Biochemist: The starting design is a nanobody against an Immunity MXAN-0049 protein domain-containing protein from Bacteroidota.

Target: MNYFLTIKHKSNYPLKYGLQNKVNGSWLGVGRFVKENTDSVLIYEDAANSKVSYEDLIRQDVIETVGGGLLISERFKDLITAHFKSDVQMLSTAFTYQGILNSSYVALNVFNKVECYDLDKSAYTKHPVDNSLKFTQTVLQTTPLEEYGFEYNVVRSQEDNKIVVSELFKSLVEAAKINGVGFKK

Nanobody: EVQLVESGGGLVKPGGSLRLSCAASGFTLGDYIMAWFRQAPGKEREFVSAILPNGRTSYADSVKGRFTISRDNAKNSLYLQMNSLRAEDTAVYYCAARDFSKRSGYRGSKDVWGQGTLVTVSS

How does it sit on the target?

Structural biologist: The structures and the effects on binding all come from calculation, not measurement. Numbering runs sequentially along each chain, with no antibody scheme.

The model centres on the target's Tyr148 and Phe150. The binder's Ile33, Ala35, Phe37, Phe47 and Ala50 gather around the tyrosine, while Ala50, Leu52, Arg56 and Ser58 meet the phenylalanine. The binder's Pro53 and Asn54 rest against target Phe33 and Phe111. Salt bridges join binder Asp31 to target Arg32 and Lys35, and binder Arg98 to target Glu115 and Glu147.

Biochemist: What does the binder mutation Arg103Val do in CDR3?

Structural biologist: Computed binding stays about the same. The arginine has no stable partner, whereas valine touches the target's Asp160 and Asn161, and binder Phe100 meets target Lys113. These added contacts bring no clear benefit, so the starting sequence remains the working design.

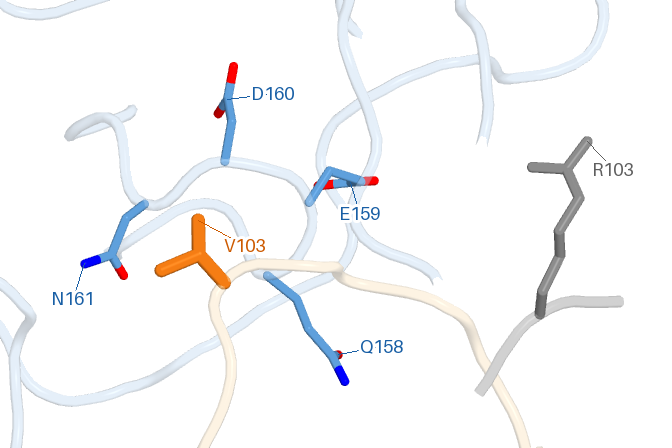
Arg103Val near target Asp160 and Asn161, with the old binder overlaid on the new pose, the old side chain gray, the new one orange and target residues blue. These views use one predicted model apiece and draw its polar contacts as dashes; the description keeps to bonds found in a majority of the models.

Biochemist: And Lys110Phe, further along that loop?

Structural biologist: It is predicted to improve binding. Lysine makes no lasting contact, but phenylalanine lies against target Tyr148. The pose shifts: binder Arg98 gains a hydrogen bond to the backbone of target Lys113, while binder Ile33, Ala35 and Ala50 leave Tyr148. A broad ring probably suits that tyrosine better than a flexible, charged chain does. Phe110 enters the working design.

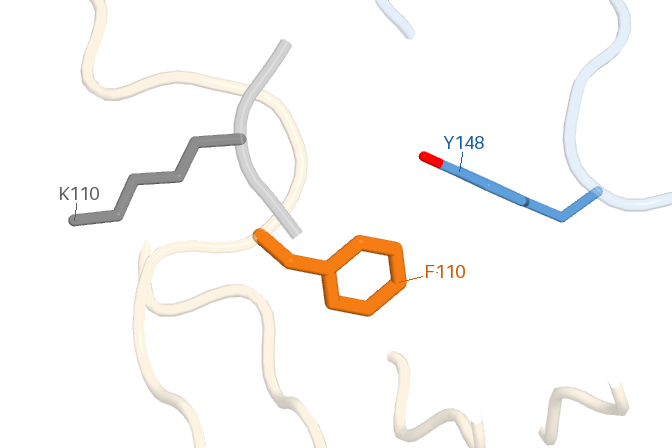
Lys110Phe beside target Tyr148.

Biochemist: What about Ser58Thr in CDR2?

Structural biologist: The calculation disfavors it. Both residues hydrogen-bond to the backbone of target Tyr148 and touch Gly149 and Phe150. Threonine adds packing against Tyr148, and binder Asp99 gains a hydrogen bond to target Gln158, so the contacts don't explain the decline. Serine stays.

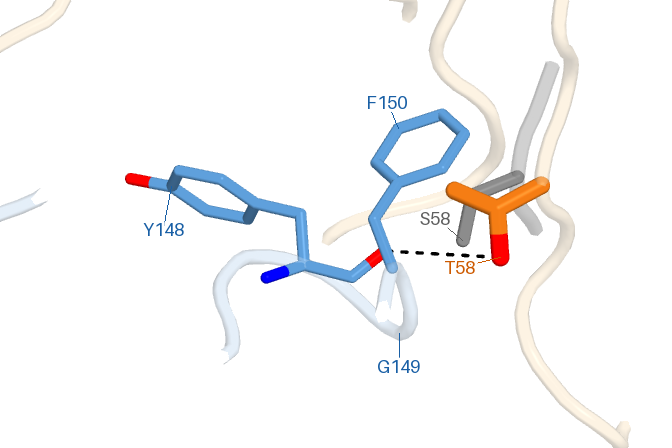
Ser58Thr with target Tyr148, Gly149 and Phe150.

Biochemist: How does Phe100Gln in CDR3 fare?

Structural biologist: The modelled interface improves. Glutamine keeps phenylalanine's contact with target Lys113 and adds a hydrogen bond to it through its own backbone. Elsewhere, binder Ser101 meets target Arg32, Ser104 meets target Asp160, and Arg107 bonds to the backbone of target Tyr117. The benefit may therefore lie in how the whole loop settles. Gln100 is carried forward.

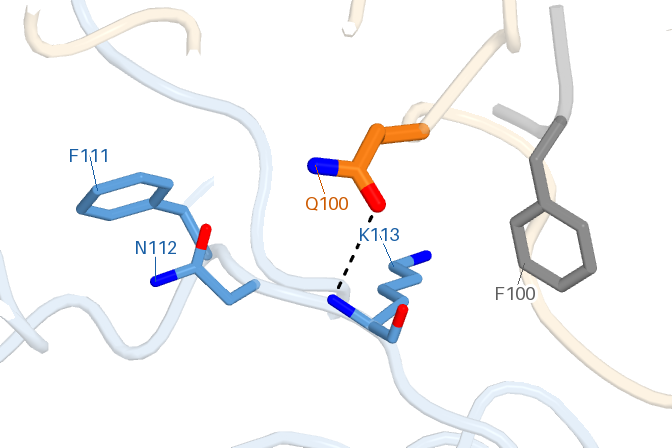
Phe100Gln near target Phe111, Asn112 and Lys113, with the old binder overlaid on the new pose.

Biochemist: Does Ser104Arg, in the same loop, change anything?

Structural biologist: Predicted binding is essentially unchanged. Serine rests against target Asp160, while the longer arginine only grazes the target stretches from Ser132 to Lys134 and Gln158 to Asp160. It forms no salt bridge despite the nearby acids, and binder Arg56 loses its packing against target Ser86. The working design keeps serine.

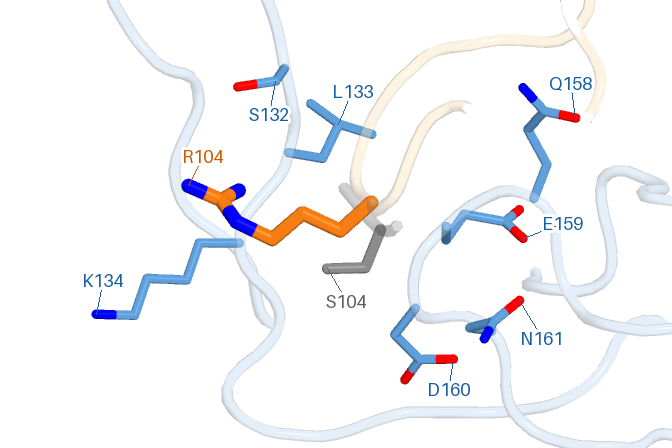
Ser104Arg with target Ser132 to Lys134 and Gln158 to Asn161.

Biochemist: What happens with Arg98Lys, near the start of CDR3?

Structural biologist: Computed binding goes down. Lysine preserves the salt bridge to target Glu147 but loses arginine's hydrogen bond to the backbone of target Lys113. Other loop contacts change too: binder Tyr106 gains target Asn131, for instance, while Ser101 and Ser104 lose their packing. Positive charge alone seems insufficient, perhaps because arginine's branched end can serve two partners at once.

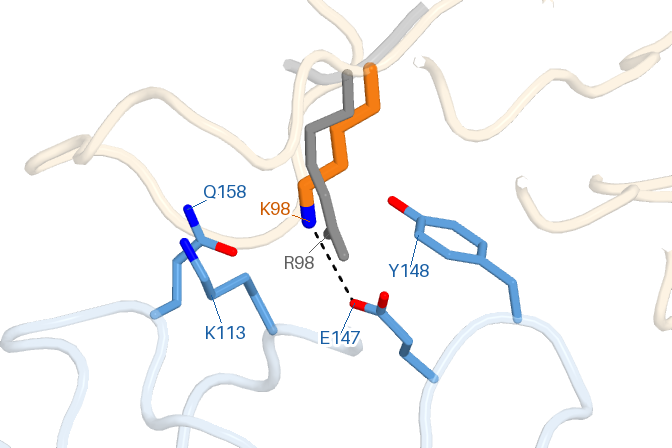
Arg98Lys among target Lys113, Glu147, Tyr148 and Gln158.

Biochemist: And Arg98His?

Structural biologist: That variant is also expected to be a weaker binder. Histidine hydrogen-bonds to target Gln158 but gives up both Glu147 and the Lys113 backbone. Being shorter and mostly neutral, it is probably a poor substitute for arginine's reach and charge. Arg98 stays.

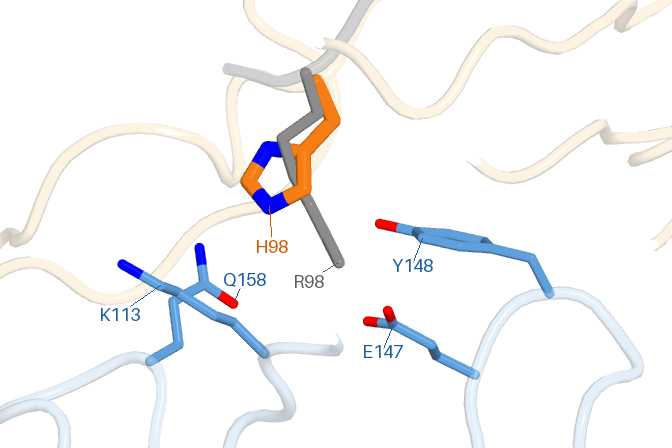
Arg98His among target Lys113, Glu147, Tyr148 and Gln158.

Biochemist: Back in CDR2, what does Ser58Gly do?

Structural biologist: It is predicted to impair binding. Without the hydroxyl, the hydrogen bond to the backbone of target Tyr148 disappears, as does the contact with Gly149, leaving just a glancing touch on Phe150. Since threonine also falls short, this position seems to prefer a small, unbranched hydrogen-bonding side chain. Serine is retained.

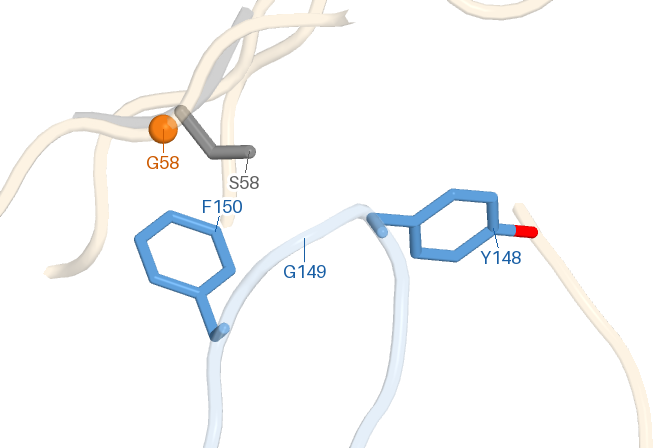
Ser58Gly with target Tyr148, Gly149 and Phe150.

Biochemist: How about Ile33Phe in the binder's CDR1?

Structural biologist: Computed binding goes up. In the working design, isoleucine merely brushes target Glu147. Phenylalanine packs against Glu147, Tyr148 and Phe150, and binder Arg56 gains a hydrogen bond to the backbone of target Ser86. The ring plausibly fills space beside the aromatic pair that isoleucine leaves open. This mutation is kept.

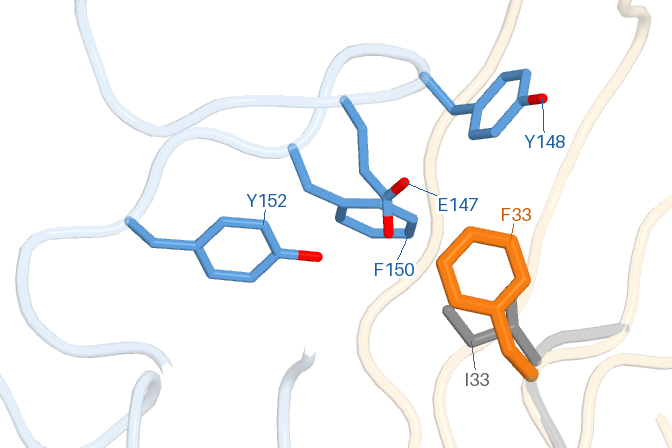
Ile33Phe beside target Glu147, Tyr148, Phe150 and Tyr152.

Biochemist: And Phe33Trp at that same position?

Structural biologist: The modelled interface deteriorates. Tryptophan touches the same target residues, but binder Ser58 loses contact with target Gly149. The larger ring may nudge its surroundings without reaching anything new, so the working design retains phenylalanine.

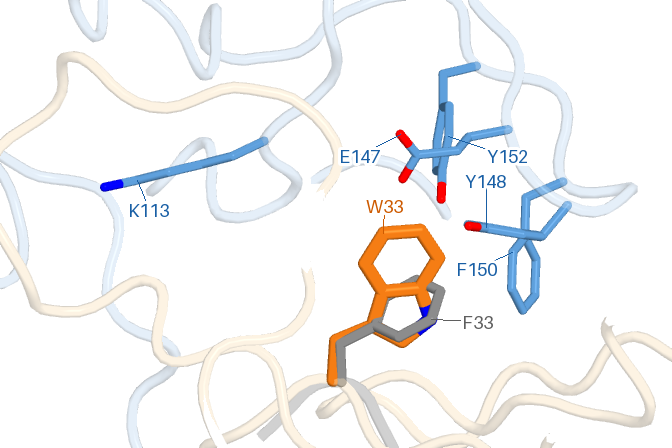
Phe33Trp with target Lys113, Glu147, Tyr148, Phe150 and Tyr152.

Biochemist: What comes of Gly105Tyr in CDR3?

Structural biologist: It is disfavored by the calculation. Glycine makes backbone-to-backbone hydrogen bonds with the target's Leu133, Gln158 and Glu159. Tyrosine trades these for packing against Leu119, Leu133 and Glu159. Binder Gly108 gains a bond to target Tyr148, but Arg98 loses its bond to target Lys113, and binder Ser101 and Tyr106 lose contacts too. Having no side chain probably lets the loop approach closely enough for the backbones to pair. Glycine stays.

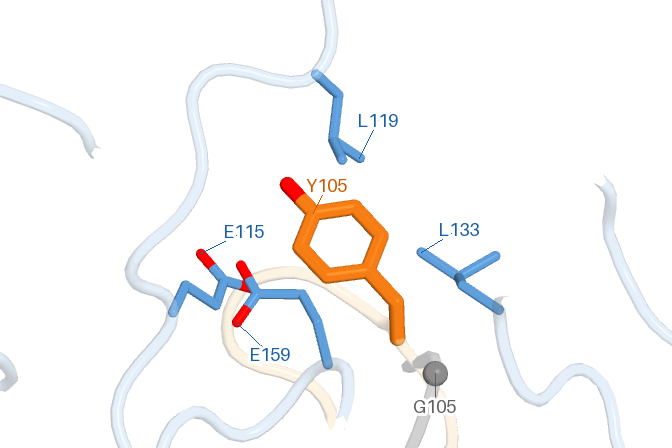
Gly105Tyr near target Glu115, Leu119, Leu133 and Glu159, with the old binder overlaid on the new pose.

Biochemist: Two residues along, what about Arg107Ser?

Structural biologist: A weaker binder is expected. Arginine forms salt bridges with target Glu115 and Glu159, bonds to the Tyr117 backbone, and lies against Leu119 and Leu133. Serine offers only a hydrogen bond from its backbone to target Gln158. Binder Tyr106 moves onto the two leucines, but neighbouring backbone bonds are lost. This acidic, partly hydrophobic site appears to suit arginine's charged tip and long stem, and Arg107 remains.

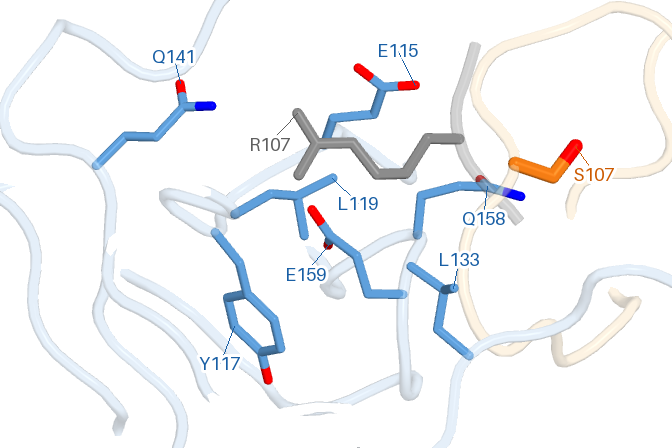
Arg107Ser with target residues including Glu115, Tyr117, Leu119, Leu133, Gln158 and Glu159.

Biochemist: How does Phe110Tyr compare with the working design?

Structural biologist: Predicted binding falls. Phenylalanine sits against target Tyr148, whereas tyrosine holds no consistent contact. Binder Ser101 also leaves target Arg32, and Arg107 loses its bond to target Tyr117 and its packing against Glu159. The extra hydroxyl may be hard to accommodate there, unsettling CDR3. Phe110 is kept.

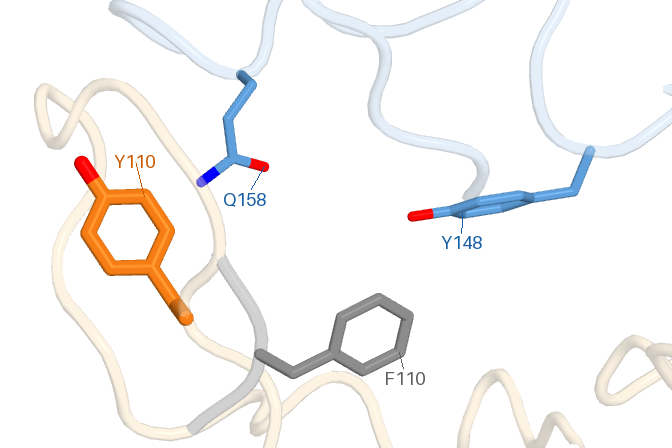
Phe110Tyr beside target Tyr148 and Gln158.

Biochemist: What does Asn54Val do in CDR2?

Structural biologist: Computed binding drops sharply. Asparagine lies against the target's Phe33 and Phe111 and hydrogen-bonds to its Ser86 backbone, while valine just packs against Ser86. The pose shifts, giving binder Gln100 new contacts with target Phe33, Phe111 and Asn112. However, binder Asp31 loses its salt bridge to target Arg32, Leu52 leaves target Tyr152, and Arg56 loses its bond to target Ser86. The asparagine, which is retained, may help hold the nanobody's orientation.

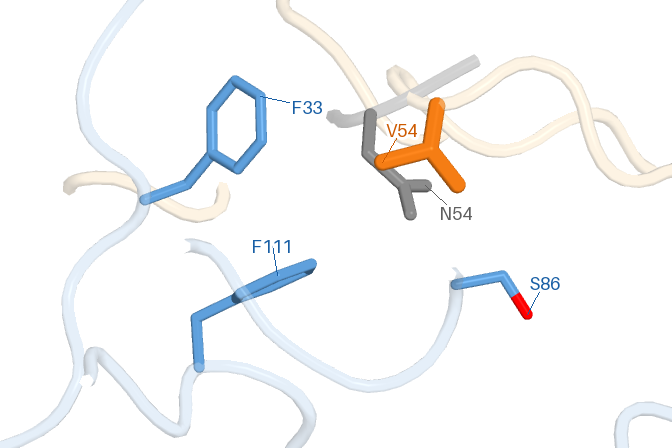
Asn54Val with target Phe33, Ser86 and Phe111.

Biochemist: And Asn54Tyr?

Structural biologist: It too is predicted to impair binding severely. Tyrosine keeps contact with target Phe33 and Phe111 but lacks the bond to the Ser86 backbone. Binder Asp31 again loses its salt bridge, and binder Arg98 and Gly108 lose hydrogen bonds to target Lys113 and Gln158, respectively. Both replacements suggest that packing cannot stand in for the compact amide, so Asn54 stays.

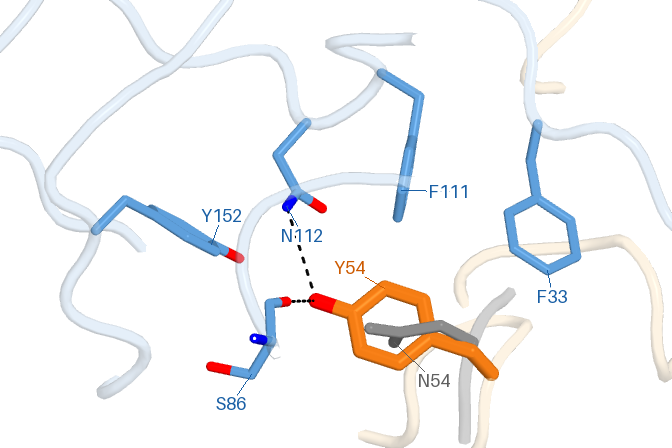
Asn54Tyr with target Phe33, Ser86, Phe111, Asn112 and Tyr152.

Biochemist: Which variant ranks highest overall?

Structural biologist: Ile33Phe/Phe100Gln/Lys110Phe. It is expected to be a far stronger binder than the starting design, and its interface is predicted with confidence.

Its sequence is: EVQLVESGGGLVKPGGSLRLSCAASGFTLGDYFMAWFRQAPGKEREFVSAILPNGRTSYADSVKGRFTISRDNAKNSLYLQMNSLRAEDTAVYYCAARDQSKRSGYRGSFDVWGQGTLVTVSS

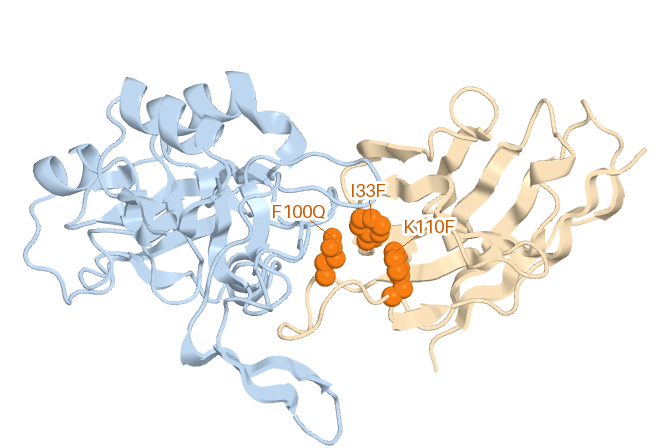
The whole final complex, with the target pale blue, the binder pale orange and the side chains that differ from the start as orange spheres.

Biochemist: So what does this target want from a binder?

Structural biologist: The predictions favor aromatic packing around the target's Tyr148 and Phe150, supplied by phenylalanines at binder positions 33 and 110 alongside framework Phe37 and Phe47. The fit appears specific, since tryptophan at 33 and tyrosine at 110 both do worse.

Around that core, they favor hydrogen bonds to the target's backbone: asparagine at binder position 54 above all, serine at 58, and glycine at 105, where the backbones meet. Arginines at 98 and 107 combine such bonds with salt bridges to target glutamates, and glutamine is preferred to phenylalanine at 100.

Positions 103 and 104 tolerate the mutations tried, with no predicted gain. The calculations argue against shortening the arginines at 98 and 107, resizing Ser58, or exchanging the hydrogen bonds of Asn54 and Gly105 for hydrophobic packing.